Mutating a nanobody against a bacterial monooxygenase

The target is an antibiotic biosynthesis monooxygenase from a Dehalococcoidia bacterium, or possibly one domain of it.

Target sequence: MIVLIANLKVTEGKGNDVIEAFKEVVPKIRQDPGTVAYNILQAADDPDKITVYEKYENLEALQYHGQTEHFREFGRSTRDLFAGRAEITRYEEVV

Starting nanobody sequence: DVQLQESGGGSVQAGGSLTLSCTASGLNVILTDIGWYRQAPGKERELIATIMLFGLPAYKDSVQGRFIITRDNTGDNTKSTVTLQMNRLKPEDTAVYYCNTLDVDKRKETWGQGTRVTVSS

The two are predicted to dock like this:
Amino acid sequence: MIVLIANLKVTEGKGNDVIEAFKEVVPKIRQDPGTVAYNILQAADDPDKITVYEKYENLEALQYHGQTEHFREFGRSTRDLFAGRAEITRYEEVV
Amino acid sequence: DVQLQESGGGSVQAGGSLTLSCTASGLNVILTDIGWYRQAPGKERELIATIMLFGLPAYKDSVQGRFIITRDNTGDNTKSTVTLQMNRLKPEDTAVYYCNTLDVDKRKETWGQGTRVTVSS
Repeated sequence: MIVLIANLKVTEGKGNDVIEAFKEVVPKIRQDPGTVAYNILQAADDPDKITVYEKYENLEALQYHGQTEHFREFGRSTRDLFAGRAEITRYEEVV
Repeated sequence: DVQLQESGGGSVQAGGSLTLSCTASGLNVILTDIGWYRQAPGKERELIATIMLFGLPAYKDSVQGRFIITRDNTGDNTKSTVTLQMNRLKPEDTAVYYCNTLDVDKRKETWGQGTRVTVSS
């Protein structure tokens, strides 16, 4: 299992735009082979604070996810919404 | 260890285009965030574009709409090639451009050797 938590660097004031873009793509992402979970979290007190929880069966599933047309289109459609490098951490699922 | 090979720099007149390439190789390259920095003479090195793992790009405002970052991984997960397409270049884009990788597991950065881009007016 590959578990990633990504804290996104959202352009100030664009958090709800990011959420709308994710709502379009996440159903497609969840259909990718080997994608176990893909959840978007928005902080209750800060609409620009967005976290992605991702779980894949293996590295091949993670690679597949990144190469899909729907995820590449998501990247193109959101090019103005991110201001920097996300903080991404790999986790072990312990329970 | 991750190894970086940059290419594609050179000289171009304002309004022209250049493509930079960065090939990263080593263990777990698909768990590696890859970006481009640039450093003009007498200035600090600045992040201008990054592509998170596989395809979520971010751009500095000054290049947004003109630069396009893309990433292509080999099927065996040992190489990742990141391309920076630079369009409508301005003299202000003149700098040494550096590829940078961040290994997500080990939080280790690796820097390329730099490739010079000169944009003449």

The site on the target spans helices bearing Leu59, Leu62, Phe71 and Phe74, a loop from Arg79 to Ala86, and strands bearing Glu54, Ile88 and Arg90. Numbering is sequential along each chain, with no antibody scheme. Mutations are always in the binder, and the best design so far is called the working design. All structures and binding effects are computed rather than measured, and may be mistaken.

1. In CDR1, binder Ile30 and Leu31 both rest on target Leu59. Would I30L/L31P bind any differently from the starting design? Yes, it is predicted to bind far more weakly and is dropped. No reliable pose emerges. Proline may distort the loop, though the two effects cannot be separated.

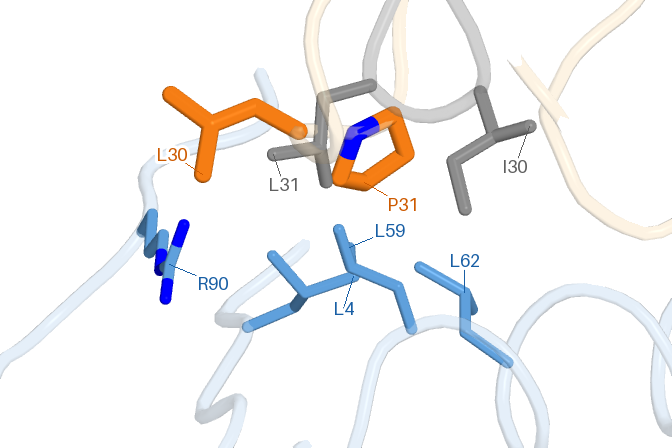
I30L/L31P is laid onto the earlier pose near target Leu59 and Leu62, with old side chains gray, new ones orange and target residues blue. The close-ups each come from a single predicted structure, whose polar contacts are dashed; only those that persist from model to model count as bonds in the text.

2. Binder Phe54 in CDR2 touches target Leu62, while binder Asn100 in CDR3 hydrogen-bonds to target Arg85. What is the expected outcome of F54L/N100D? Binding is probably about unchanged, so the starting design stays. Leucine keeps the contact, aspartate forms a salt bridge with the arginine, and binder Tyr59 gains a backbone hydrogen bond with target Phe82. These additions bring no evident benefit.

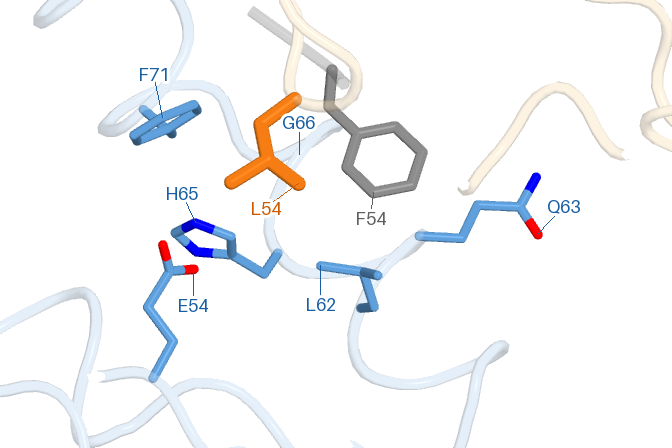
F54L is shown near target Leu62, His65 and Phe71.

3. Binder Asp33 and Leu102 lie against target Arg85, and binder Phe54 and Tyr59 meet target Leu62 and Arg79, respectively. If D33T/F54Y/Y59R/L102A were the only difference, would binding remain the same? No, predicted binding falls steeply, and the set is discarded. The pose is uncertain, but losing an acid and adding a base beside target arginines may be costly.

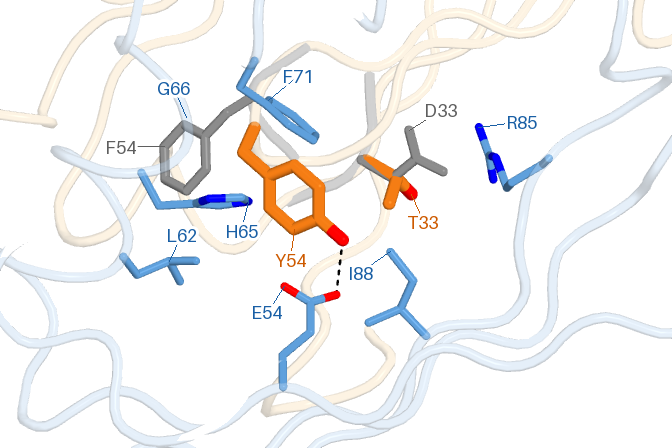
F54Y and D33T appear with target Leu62, Phe71 and Arg85.

4. Binder Leu31, Asp33 and Pro57 touch target Leu59, Arg85 and Gly75, respectively. How does L31S/D33Q/P57L affect the thermodynamic favourability of binding? It drops sharply in the model, so nothing is kept. Without a dependable pose, lost hydrophobic surface, charge and CDR2 rigidity are all possible causes.

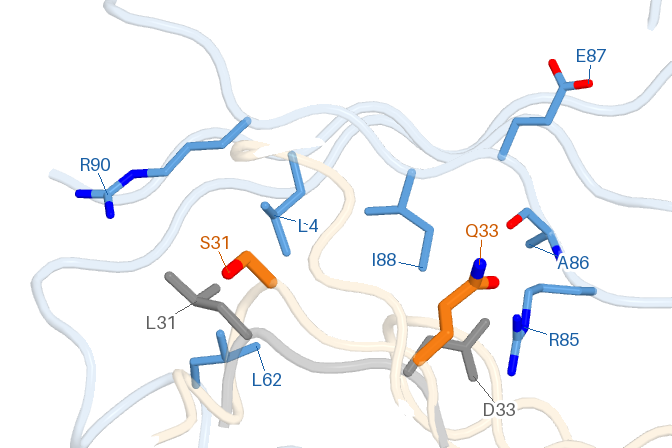
D33Q and L31S are overlaid on the earlier pose near target Leu62 and Arg85.

5. Binder Ile34 grazes target Arg85, and binder Leu56 sits against target Phe74 and Phe82. Binder Tyr59 meets target Arg79, and binder Val104 meets target Ile88 and Thr89. Would I34L/L56F/Y59L/V104L change binding? Yes, it is computed to be much weaker, and the set is rejected. No pose is trustworthy, though a ring at binder position 56 might crowd the target's phenylalanines.

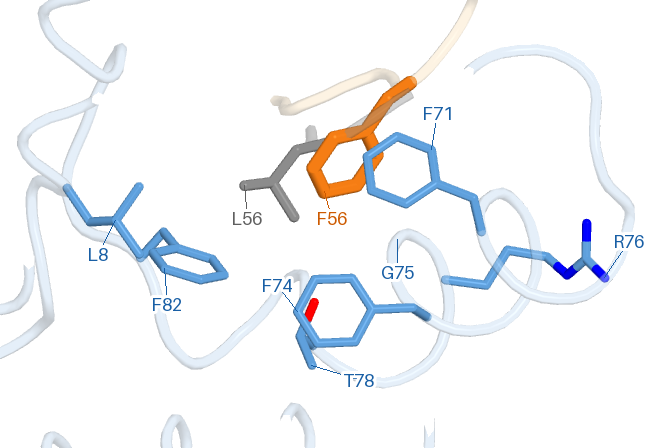
L56F is shown among target Phe71, Phe74 and Phe82.

6. Binder Asp33 and Leu53 touch target Arg85 and Ile88, respectively. Binder Leu56 meets target Phe74 and Phe82, and binder Asp105 forms a salt bridge with target Arg90. What is expected of D33W/L53Q/L56I/D105N? Binding is probably greatly diminished, and the starting design stands. The binder has no convincing placement, perhaps because two acids facing arginines disappear together.

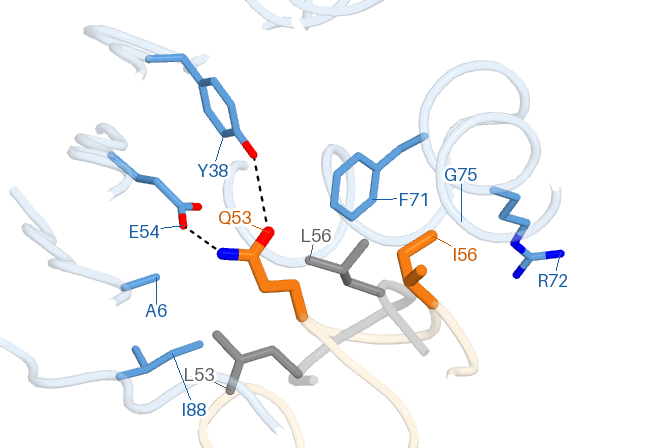
L56I and L53Q appear with target Phe71, Gly75 and Ile88.

7. Binder Gly35 in CDR1 scarcely reaches target Arg85, and binder Tyr59 leans on target Arg79. With only G35I/Y59S changed, would binding hold steady? No, it is predicted to decrease greatly, and neither mutation stays. The pose is unresolved. Isoleucine may not fit where glycine does, or serine may cover too little of target Arg79.

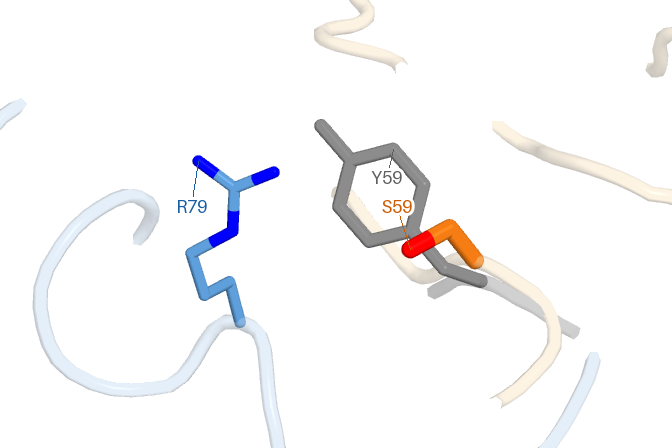
Y59S is placed on the earlier pose beside target Arg79.

8. Binder Val29 in CDR1 has no stable target contact, while binder Val104 in CDR3 touches target Ile88 and Thr89. How does V29A/V104I affect the favourability of binding? It goes up in the prediction, and this becomes the working design. Binder Ala29 still lacks a stable contact, Ile104 rests on target Ile88, and binder Leu47 now meets target Arg85. A larger hydrophobic side chain may suit the target strand, although the alanine could help indirectly.

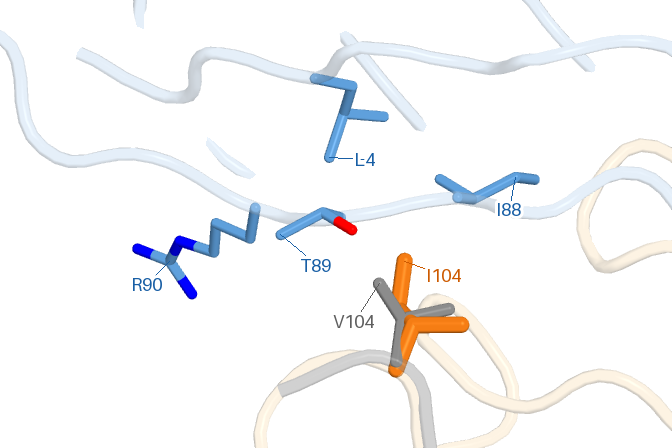
V104I is shown with target Leu4, Ile88 and Thr89.

9. Binder Ile30 now lies against target Leu62 and Gln63, and binder Leu102 against target Arg85. Would I30R/L102F bind differently from the working design? Yes, modelled binding is far weaker, and the pair is set aside. There is no credible pose to inspect, but a charge beside the target's helical leucines is a plausible cost.

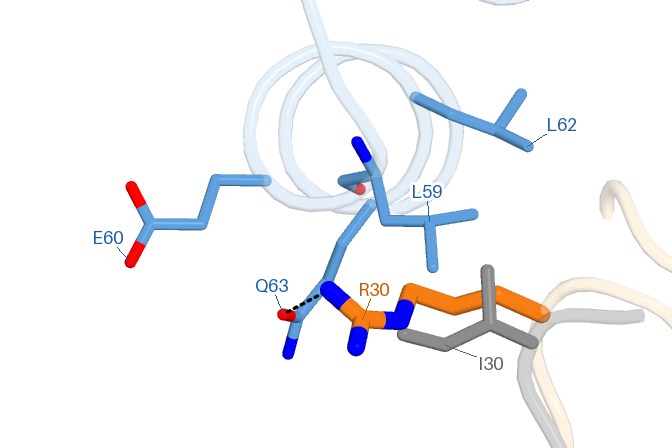
I30R appears with target Leu59, Leu62 and Gln63.

10. Binder Ile34 and Arg107 brush target Arg85 and Thr89, respectively. Binder Ala58 sits on target Phe82 and Gly84, and binder Ile104 on target Ile88. What is the expected result of I34M/A58N/I104T/R107G? Binding is probably much reduced, so none is adopted. With the pose unsettled, one guess is that asparagine and threonine are too polar for those contacts.

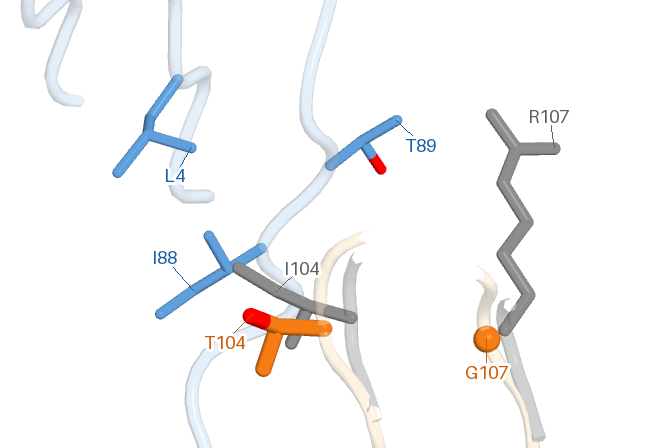
I104T and R107G are superimposed on the earlier pose near target Ile88 and Thr89.

11. Binder Phe54 touches target Leu62, His65, Gly66 and Phe71, while binder Tyr59 now only skims target Arg79, Phe82 and Ala83. If F54R/Y59H were the only difference, would binding stay the same? No, it is predicted to increase, and both mutations carry forward. Binder Arg54 keeps most of the old contacts and adds a salt bridge to target Glu54. Binder His59 rests on target Arg79 and hydrogen-bonds to its backbone and that of target Phe82. Binder Gln64 gains hydrogen bonds to target Thr11 and the backbone of target Asp80. Better polar pairing at either mutated position could explain the gain.

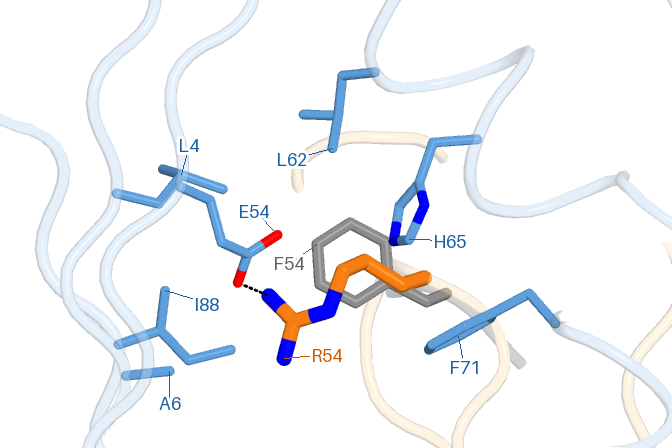
F54R is shown with target Glu54, Leu62, His65 and Phe71.

12. Binder Asn28 grazes target Leu59, and binder Ile30 touches target Leu59 and Gln63. Binder Arg54 pairs with target Glu54, and binder Leu102 meets target Arg85. How does N28D/I30Y/R54N/L102F affect the thermodynamics of binding? Computed favourability rises, and all four enter the working design. Binder Asp28 settles on target Leu59, while binder Tyr30 meets target Leu62 and Gln63 and hydrogen-bonds to target Gln67. Binder Asn54 and Arg107 bond to the backbones of target Leu62 and Ile88, respectively. These contacts may outweigh the lost salt bridge. Binder Phe102 stays on target Arg85, which casts suspicion on I30R in design 9.

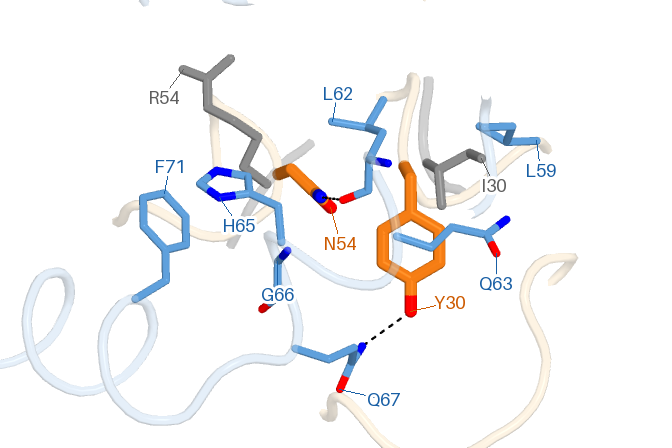
R54N and I30Y appear with target Leu62, Gln63 and Gln67.

13. In CDR3, binder Arg107 hydrogen-bonds to the backbone of target Ile88, and binder Glu109 forms a salt bridge with target Arg85. Would R107H/E109D alter binding? Yes, it is predicted to be far weaker, and both are dropped. Aspartate keeps the bridge, but histidine has no lasting target contact, and binder Leu31 and Met52 lose contacts too. The shorter side chains may shift how the whole binder sits.

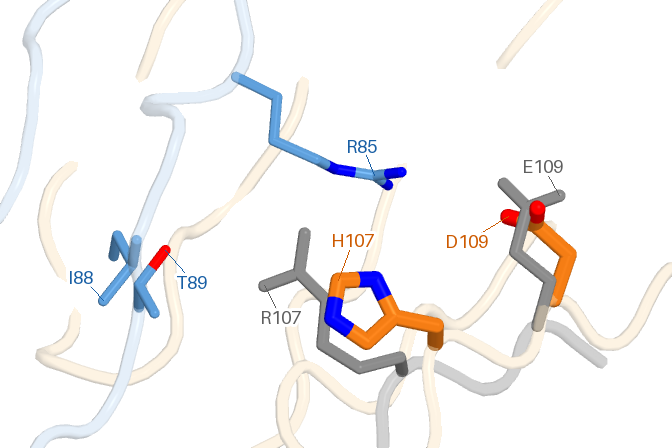
E109D and R107H are shown with target Arg85, Ile88 and Thr89.

14. Binder Leu31 and Asp33 touch target Leu59 and Arg85, respectively. Binder Leu56 meets target Phe74 and Phe82, and binder His59 bonds to the target loop's backbone. What should be expected from L31Q/D33V/L56H/H59Q? Binding is probably far poorer, and the working design stands. No clear pose results, possibly because polar groups replace leucines against hydrophobic surfaces while an acid is lost beside an arginine.

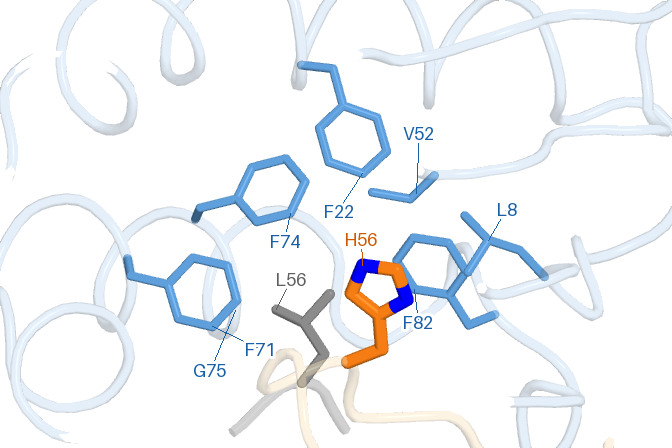
L56H is laid onto the earlier pose among target Phe71, Phe74 and Phe82.

15. Binder Tyr30 and Asn54 hydrogen-bond to target Gln67 and the backbone of target Leu62, respectively, while binder Ile34 has no consistent contact. With Y30I/I34G/N54S as the only change, would binding remain the same? Yes, predicted binding is about level, so the set is not kept. Both hydrogen bonds go, but binder Ile30 covers target Leu59, Leu62 and Gln63, and binder Ser54 meets target Phe71. Gains and losses may cancel.

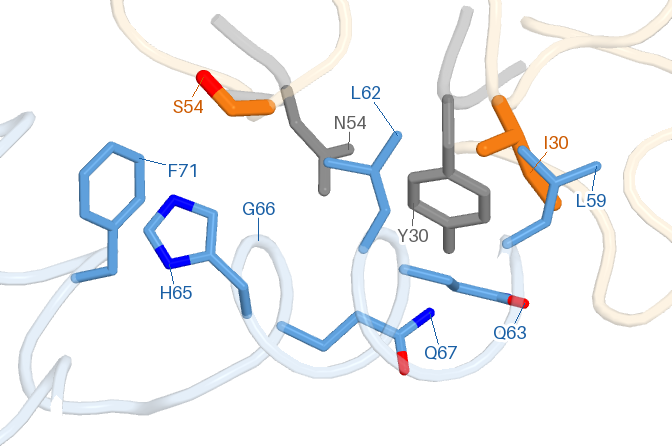
Y30I and N54S appear with target Leu59, Leu62 and Phe71.

16. Binder Ile34 again lacks a steady partner, and binder Asn54 touches target Leu62 and Gly66. How does I34G/N54S alone affect the favourability of binding? It goes down in the model, and the pair is rejected. Glycine just brushes target Arg85, and serine meets target Phe71 without asparagine's hydrogen bond, a possible cause. Design 15 differs only by Y30I, so isoleucine appears to beat tyrosine in this background.

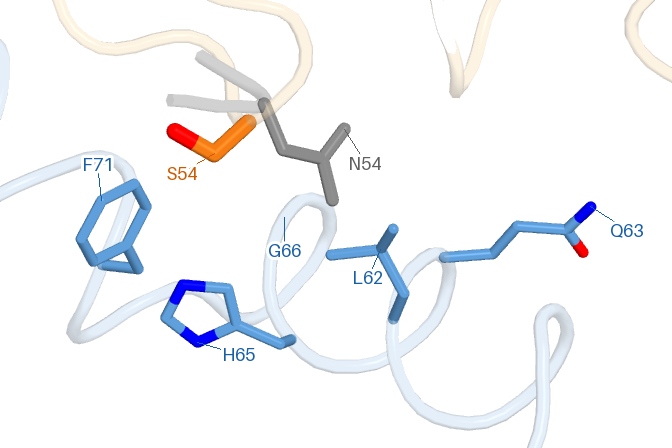
N54S is shown with target Leu62, Gly66 and Phe71.

17. Binder Tyr30 contacts target Leu62, Gln63 and Gln67, binder Leu53 meets target Ala6, Leu8 and Ile88, and binder Phe102 lies on target Arg85. Would Y30I/L53P/F102L bind any differently? Yes, it is predicted to bind more strongly, and all three are kept. Binder Ile30 rests on target Leu59 and Gln63, binder Leu102 stays on target Arg85, and binder Pro53 hardly reaches target Ile88, which binder Met52 now covers. Binder Thr50 and Asn54 gain hydrogen bonds to target Arg85 and His65, respectively. The isoleucine may help again, and proline may shape CDR2 favourably, but neither is isolated here.

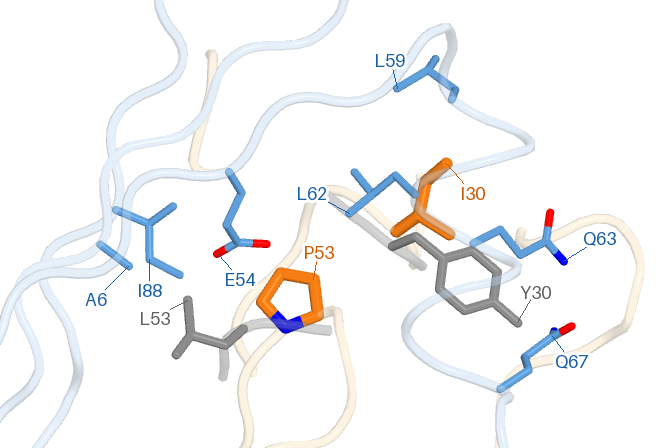
Y30I and L53P appear with target Leu59, Gln63 and Ile88.

Design 17 is the best overall, with a confidently modelled interface and far better predicted binding than the start. Its net mutations are N28D/V29A/L53P/F54N/Y59H/V104I.

Final sequence: DVQLQESGGGSVQAGGSLTLSCTASGLDAILTDIGWYRQAPGKERELIATIMPNGLPAHKDSVQGRFIITRDNTGDNTKSTVTLQMNRLKPEDTAVYYCNTLDIDKRKETWGQGTRVTVSS

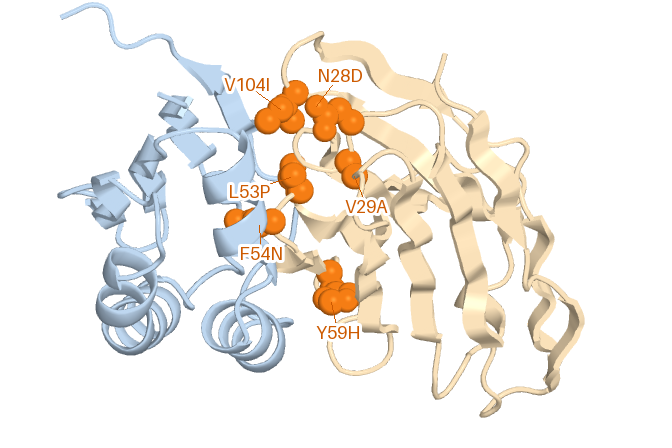
The final complex shows the target in pale blue and the binder in pale orange, with side chains that differ from the start as orange spheres.

The predictions favour a binder that surrounds target Arg85 with acids at positions 33 and 109, hydrogen-bonding groups at 37, 50 and 100, and a hydrophobic side chain at 102. Along the adjoining target strand, binder Ile104, Asp105 and Arg107 supply packing, a salt bridge and a hydrogen bond.

They also favour aliphatic side chains at binder position 30, against target Leu59, and at 56, among target Phe71, Phe74 and Phe82. Small Ala58 and hydrogen-bonding His59 and Gln64 fit the binder to the target loop. Binder position 54 accepts varied chemistry, with asparagine in the best design.

The changes to avoid are replacing binder Leu31, Asp33 or Leu56, putting arginine at 30, and shortening 107 and 109 together. Each accompanies a large predicted loss, but always in designs with several mutations, so individual blame remains an inference.